The target is a putative restriction endonuclease domain-containing protein from Planktothrix serta, and the sequence used here may be just one domain of it. Its binding site combines an exposed strand edge with a neighbouring hydrophobic patch, bordered by charged residues.

Target sequence: MADMKADIEVLDIYYYPDVIVTCDPRDREFQYFKRYPKLIIEVISPGTEGFDRGKKFEDYRHLDTLKEYVLIAQDRSSVECFRKNSEGLWVLYPYSSGQEIYLESLDFRCSINDIYEDVEFQVTT

Starting design, a 75-residue minibinder: MTAEERSAQVRTGLTELAASGRVERVRLTFVNPETGEVVEIIIRLDGPAPEFAIRRVARIAGSLPEFELREVELR

Modelled complex:
Amino acid sequence: MADMKADIEVLDIYYYPDVIVTCDPRDREFQYFKRYPKLIIEVISPGTEGFDRGKKFEDYRHLDTLKEYVLIAQDRSSVECFRKNSEGLWVLYPYSSGQEIYLESLDFRCSINDIYEDVEFQVTT
Amino acid sequence: MTAEERSAQVRTGLTELAASGRVERVRLTFVNPETGEVVEIIIRLDGPAPEFAIRRVARIAGSLPEFELREVELR
């Protein structure tokens, strides 16, 4: 069974992110994995949020080509972009309702409201 | 085709594929015919809430006006 995965070769591990964007010609030769992603997007839930922010993000930062790591919440209007700056530091850019997301790696903008169109959030206790 | 029209087309197509329950993953290959640049977008549809990833991918696809969608691979 073939799944597309992000291959973190230096750590000898794989992850299955919800979205991979790659522009690197070296990735065109791989059928079942990508090694040179520019952007990774994860849709998170309360049960996975700690791992997606912690260990998984730590491992993804070993991918030299990765410029942005995006977390989309399911239970609130929240998108967080972790962007690698020119010094190699990862900076958090949080976005919430009424704001416009900017993904520098793709020169891409959209409203947070477009992502959450027609979504109703349940109040948790 | 406008950015909004492409975004809506991709969103509708991916939503239908996700609802079918028969597709785990889609690879979209975009090519700039003037430069030869390639953007590959891979989206996983077998998660519990794929609609959020679908909406984001659809908006990204609409933001690539110089690129043509050349290949769609289903798994």

All structures and binding outcomes described here were predicted by computation, and none was measured.

In the starting model, the binder's second strand ran along the target's strand edge, with binder E40, I42 and R44 making backbone hydrogen bonds to target T22, I20 and D18. The binder's second helix laid F52, R56 and I60 across the hydrophobic patch, which included target V43, I72, F108 and I115. Each trial made one or more replacements in the parent, meaning the best design up to that point, and was judged against it.

The first trial, I42->K, ranked far worse. On the binder's second strand, I42 had rested against target M4, I20 and K34. With lysine there, the model found no reliable way to place the binder, so the new contacts are unknown. A likely explanation is that the replacement removed a branched hydrophobic side chain and put a positive charge beside the target's own K34.

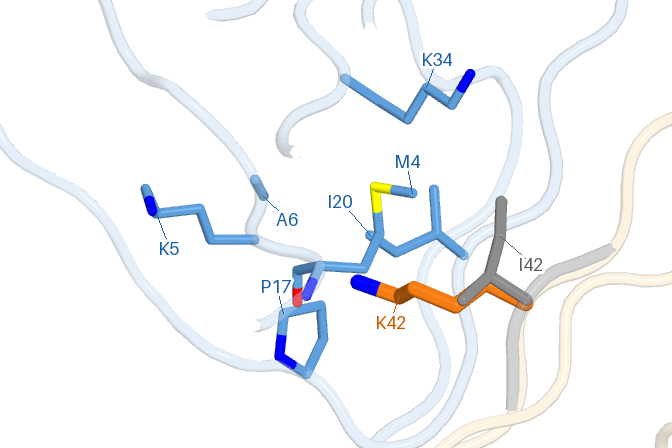
I42->K near target M4, I20 and K34, with the variant laid onto the earlier design's pose; in the close-ups, the old side chain is gray, the new one orange and target residues blue. Throughout, dashed lines are the polar contacts of just the one model drawn; the discussion ignores those that don't recur across predictions.

With F52->M, predicted binding was about the same. The binder's F52 sat in a pocket formed by target V43, I72, Q74, Y116 and V119, and methionine reached all of them. A flexible, sulfur-containing hydrophobe could apparently stand in for the aromatic ring. It offered no advantage, so the parent kept phenylalanine.

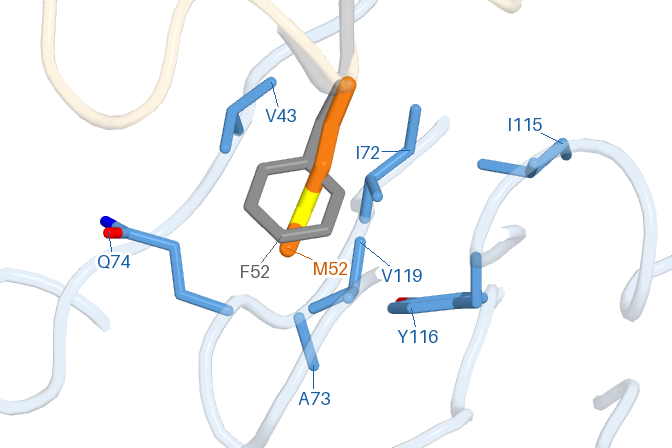
F52->M among target V43, I72, Q74, Y116 and V119.

The modelled interface improved with E24->K + G47->S. Binder E24, on the first strand, had placed a negative charge close to target D3, whereas the lysine only brushed that residue. In a binder loop, G47 had made no steady contact, and the serine lightly touched target D18. Relief of charge repulsion is a plausible reason for the gain, although this trial could not separate the two replacements. Both were carried forward in the new parent.

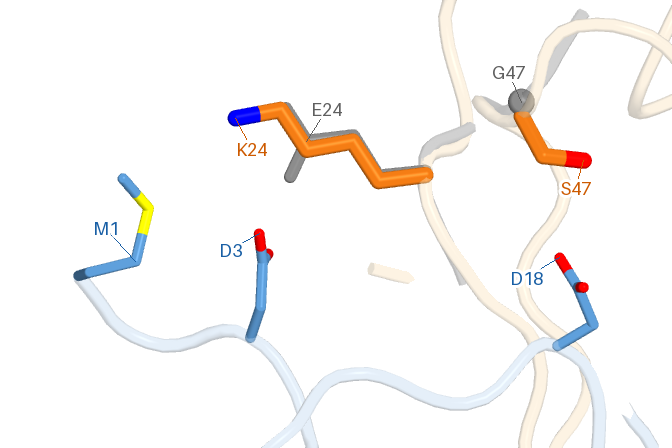
E24->K + G47->S with target M1, D3 and D18.

I60->S left the ranking essentially unchanged. On the binder's second helix, isoleucine had leaned against target L106 and F108, which the small, polar serine hardly reached. Losing hydrophobic contact would usually carry a cost, but this position seemed to contribute little, or small shifts elsewhere made up for it. The parent stayed as it was.

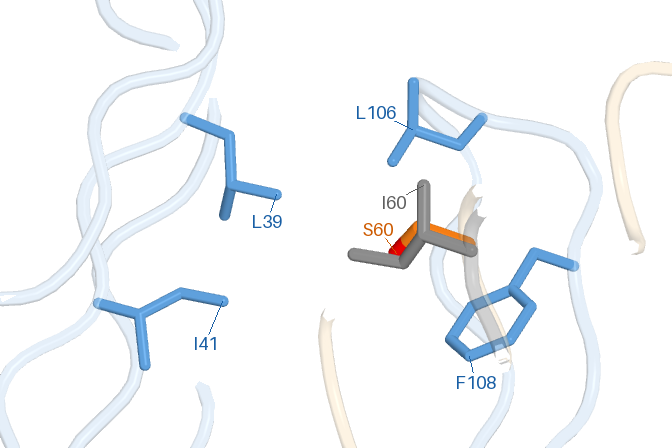
I60->S beside target L106 and F108.

R27->K also made no real difference to predicted binding. The arginine on the binder's first strand lay close to target K34, one positive charge near another. Lysine preserved that arrangement, so any repulsion presumably remained, and the replacement was not kept.

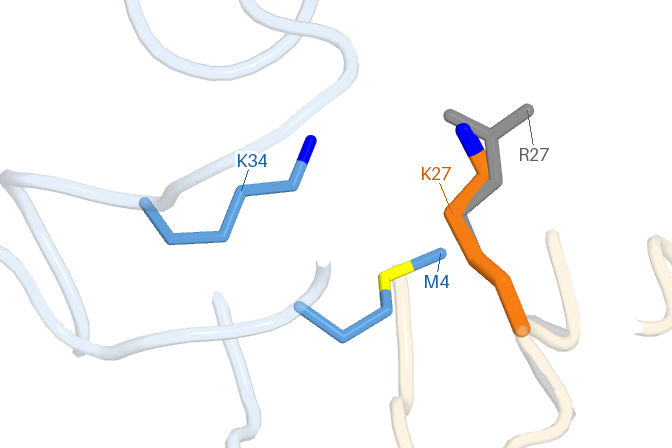
R27->K near target M4 and K34.

I43->H was predicted to destabilize the complex. Binder I43, on the second strand, had only grazed target D18 and V19. Histidine made fuller contact with V19, and new polar contacts appeared elsewhere, but the binder's R55 and R56 each lost an interaction with target I115. The contacts do not clearly explain the result. A polar ring may have fitted poorly within the binder itself and disturbed the seating of the helix.

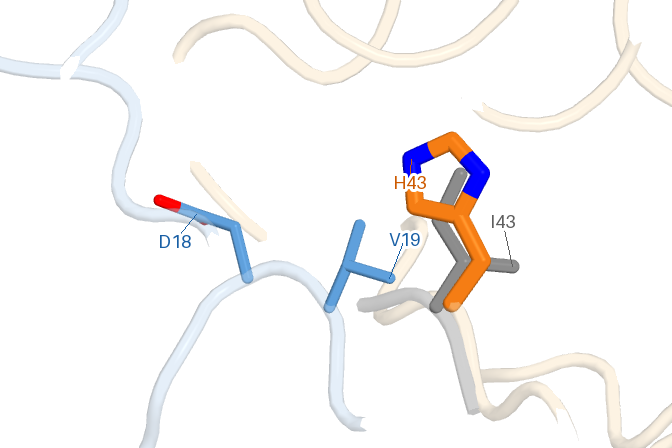
I43->H next to target D18 and V19.

The pair V39->T + A49->S ranked worse. On the binder's second strand, threonine kept the contact that valine had made with target C23. In the loop before the second helix, A49 had lightly touched target V43 and Q74, and serine formed a hydrogen bond to Q74. Both replacements added a hydroxyl group, and the cost of drawing these out of water may have outweighed the new bond. Either could have been responsible.

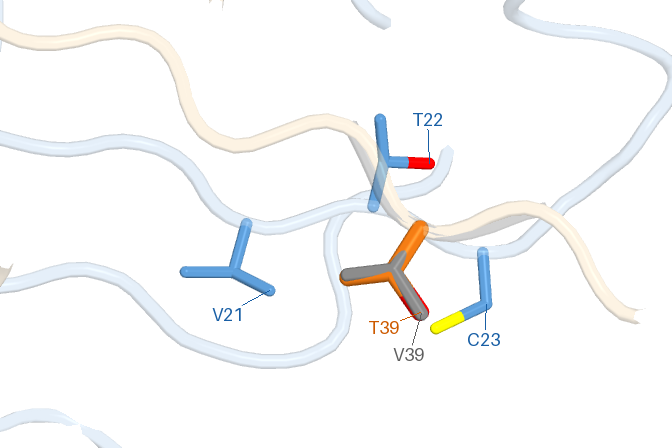
V39->T with target V21, T22 and C23.

F52->D made the binder less likely to bind, by the model. The short aspartate still met target V43 and I72 but lost Q74, Y116 and V119, and binder R55 and R56 also gave up hydrophobic contacts. Since methionine had been tolerated, this pocket appeared to need nonpolar bulk, which a small, charged side chain could not supply.

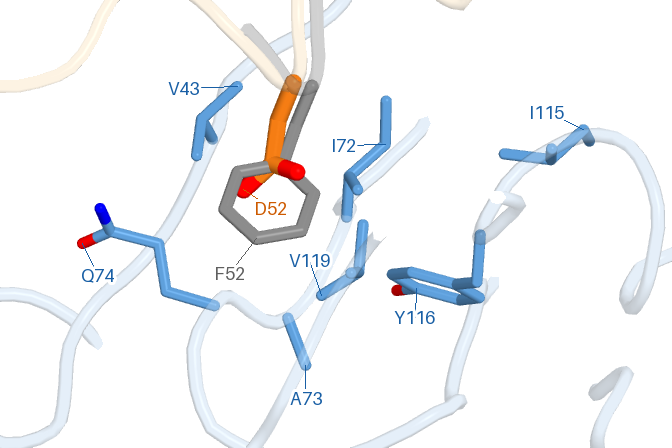
F52->D among target V43, I72, Q74, Y116 and V119.

With E40->Y + F52->W, the modelled interface deteriorated sharply. Tyrosine at binder position 40 kept the backbone hydrogen bond to target T22 and lay against T22 and R28, but the glutamate's salt bridge to target K34 was gone. Tryptophan touched the same pocket residues as phenylalanine had. The missing charge pair, crowding by the larger ring, or both could account for the drop.

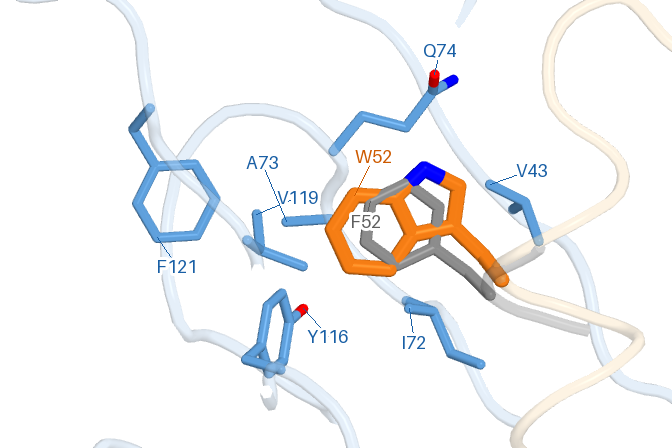
F52->W among target V43, I72, Q74, Y116, V119 and F121.

I42->F + F52->Y was predicted to bind worse. Phenylalanine at binder position 42 retained the contacts with target M4, I20 and K34. Tyrosine at 52 retained the pocket contacts and added a hydrogen bond to the backbone of target Q74. Nothing in these contacts explains the decline, though either larger side chain might have reached the same neighbours with a less comfortable fit.

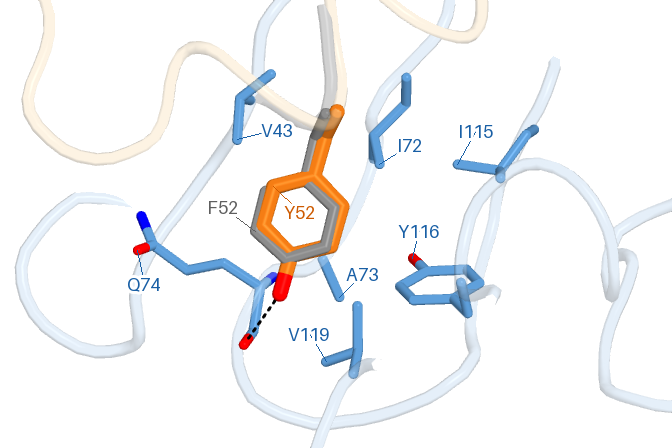
F52->Y among target V43, I72, Q74, Y116 and V119.

The trial of E40->N + I42->E ranked below the parent. In effect, it moved the salt bridge with target K34 along the binder's strand, from position 40 to 42. The backbone hydrogen bonds survived, but E42 lacked the isoleucine's side-chain contact with target I20. One reading is that a relocated charge pair could not repay the lost hydrophobic contact, although neither replacement was tested alone.

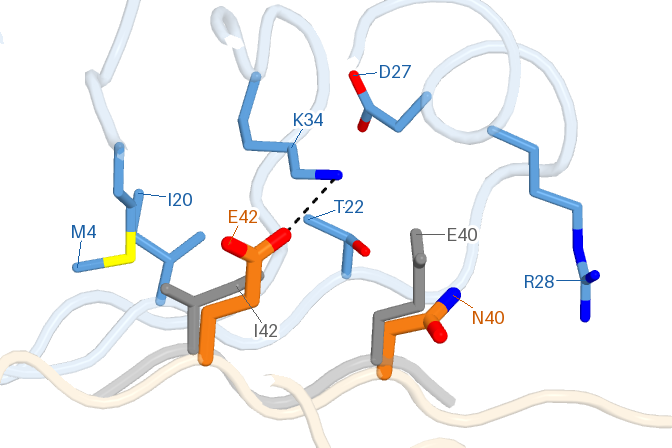
E40->N + I42->E with target M4, I20, T22 and K34.

V38->E + A49->D lowered the predicted likelihood of binding. Binder V38, on the second strand, had rested against target R28, and glutamate kept that contact while adding a salt bridge. Aspartate at 49, like the alanine before it, only skimmed target V43 and Q74. The new charge pair looked favorable, but the design as a whole did not benefit.

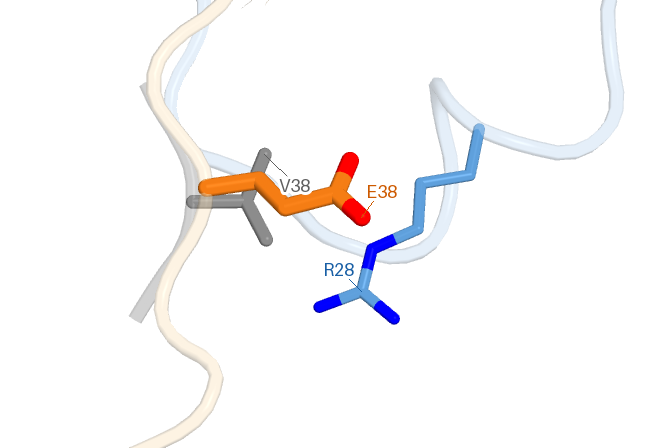
V38->E beside target R28.

On its own, A49->D also ranked worse. The binder's aspartate remained in faint contact with target Q74, no longer touched V43 and found no charged partner. This replacement could therefore explain the previous trial's decline, leaving the value of V38->E unresolved. Every variant with a polar residue at 49 had fared worse, which suggests that nonpolar alanine better suited this spot at the rim of the hydrophobic patch.

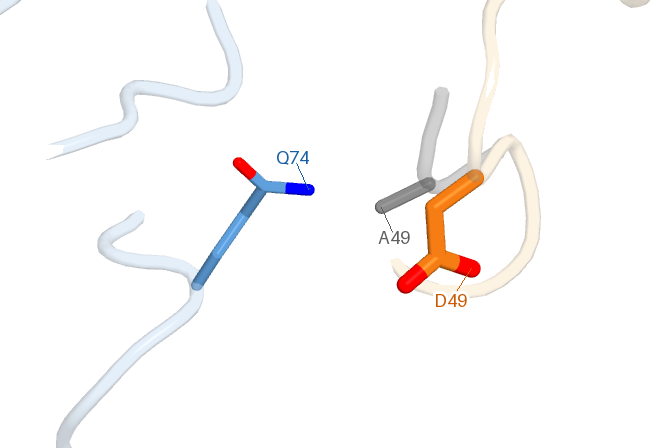
A49->D beside target Q74.

S47->A had little effect on the modelled interface. Either side chain in this binder loop made only glancing contact with target D18. The serine's hydroxyl thus seemed dispensable, which is consistent with E24->K having driven the earlier gain, though it does not prove it, since glycine was not restored. The parent kept S47.

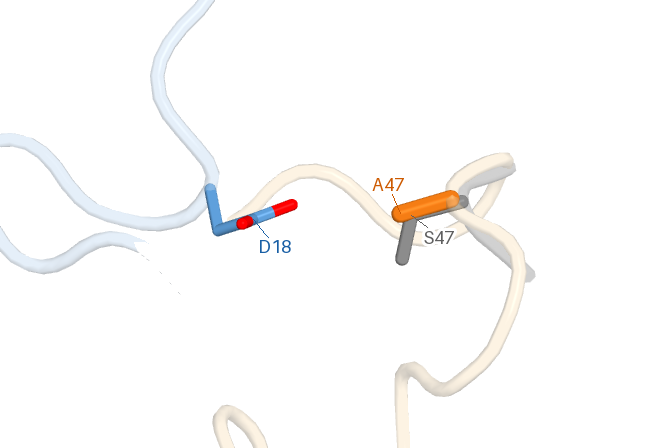
S47->A near target D18.

For V39->E + I43->L, the prediction was a less stable complex. Glutamate at binder position 39 gave up the contact with target C23 and formed a salt bridge with target K38. Leucine at 43 stayed as marginal to target D18 and V19 as isoleucine had been. An exposed salt bridge may have been a poor trade for nonpolar contact, but the change of shape at 43 could also have mattered.

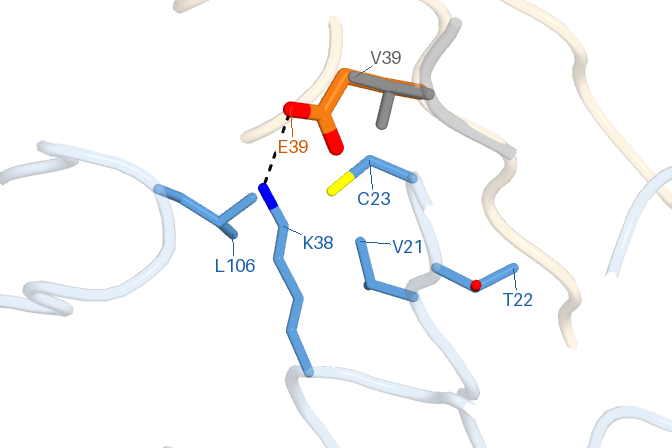
V39->E with target V21, C23 and K38.

E40->K + I43->V was predicted to bind far worse. Lysine at binder position 40 preserved the backbone hydrogen bond to target T22, but it lost the salt bridge to target K34 and lay against the positively charged target R28. Valine at 43 changed little in the faint contacts with target D18 and V19. Charge reversal in this basic neighbourhood is the likelier cause, in line with the decline of the other variants lacking E40, though each carried a second replacement.

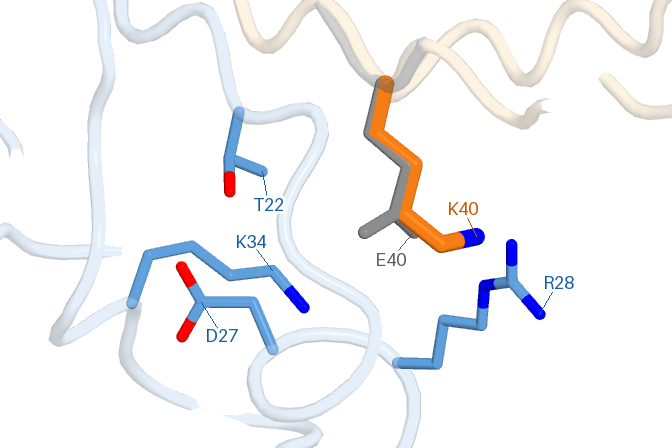
E40->K with target T22, D27, R28 and K34.

R56->M was predicted to stabilize the complex. In the parent, this arginine on the binder's second helix lay against target I101, F108 and I115, all hydrophobic, without a salt bridge. Methionine kept F108 and I115 and met I72 in place of I101. It probably suited the patch because it offered a similarly long, flexible side chain without the cost of burying a charge. The replacement joined K24 and S47 in the new parent.

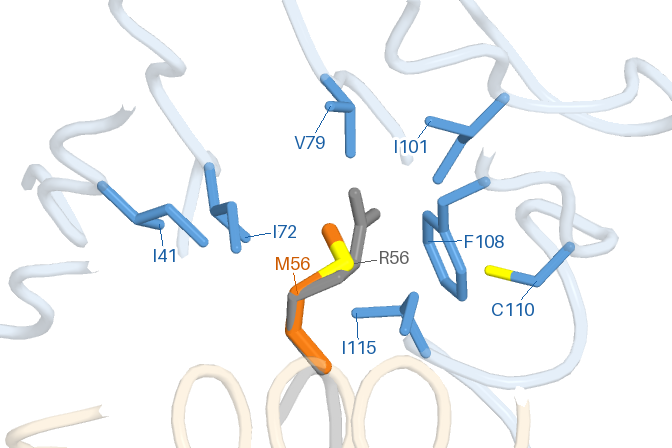
R56->M among target I72, I101, F108 and I115.

A53->G ranked about level with that parent. Binder A53, also on the second helix, had just grazed target D18, V19 and V43, and glycine stayed close to the two valines. Nearby, binder M56 traded contact with target F108 for target I41. The methyl group seemed to matter little, and removing it brought no gain, so alanine stayed.

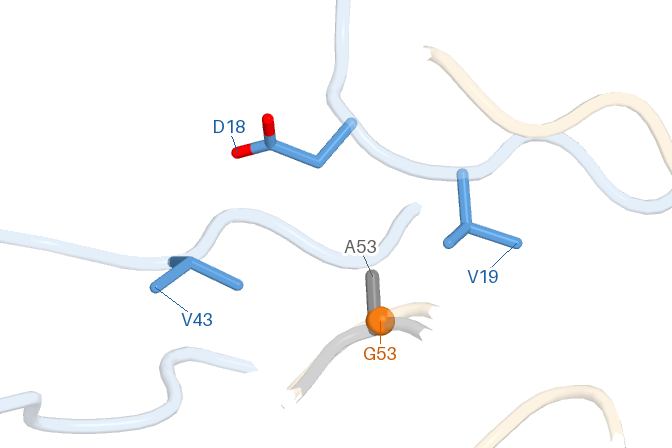
A53->G near target D18, V19 and V43.

With I60->F, the binder was about as likely to bind as before, by the model. The aromatic ring lay against target L106 and F108, just as isoleucine had, and the replacement was not adopted. With both serine and phenylalanine tolerated, this binder position appeared largely indifferent to size and polarity.

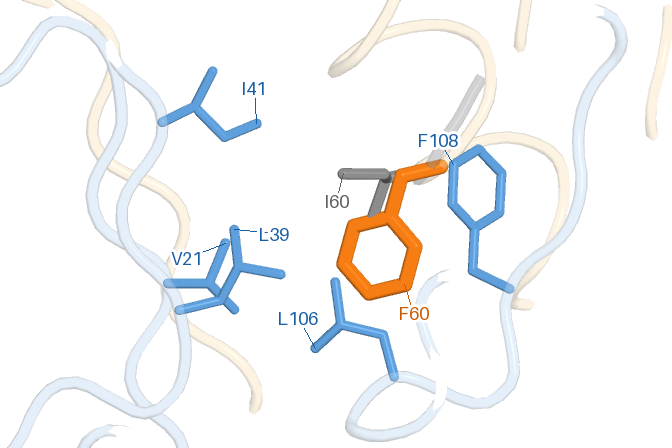
I60->F beside target L39, I41, L106 and F108.

The best design overall carried E24->K + G47->S + R56->M. It ranked far better than the starting design, and its interface was predicted with confidence.

Final sequence: MTAEERSAQVRTGLTELAASGRVKRVRLTFVNPETGEVVEIIIRLDSPAPEFAIRMVARIAGSLPEFELREVELR

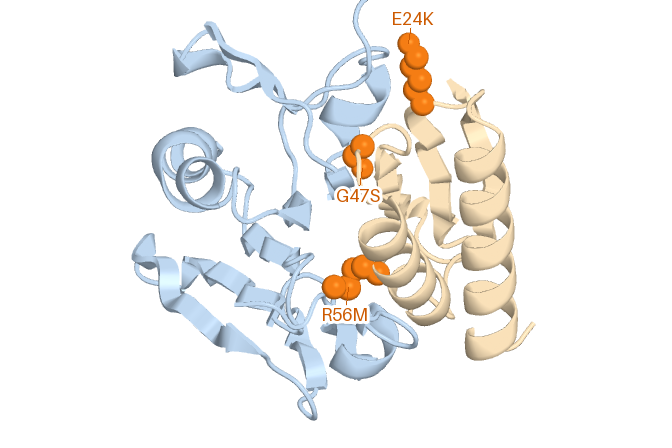
The whole final complex, with the target in pale blue, the binder in pale orange and the side chains that differ from the start as orange spheres.

For this target, the predictions favor a binder that pairs a strand with target D18, I20 and T22 and covers the adjoining hydrophobic patch with a helix. On the strand, they favor isoleucine at binder position 42, against target M4 and I20, and glutamate at 40, facing target K34. The branched hydrophobes V39 and I43 also look worth keeping, although the evidence for positions 39 and 40 came only from paired replacements.

On the helix, the predictions favor phenylalanine or methionine at 52, in the pocket around target V43, I72 and Y116, and methionine over arginine at 56, against target F108 and I115. Alanine is favored at 49, while binder positions 47, 53 and 60 tolerated the changes tried. Binder R44, R55 and R59 supplied polar contacts in the final model, including the salt bridge from R59 to target D114, but were never varied.

The modelled results argue against new positive charge near target K34, a charged residue at 49, 52 or 56, histidine at 43 and, more tentatively, an acid near target D3 or a ring larger than phenylalanine at 52. Several designs gained a hydrogen bond or salt bridge and still ranked worse, whereas those that improved on their parent had each removed a charge from surroundings that seemed to suit it poorly.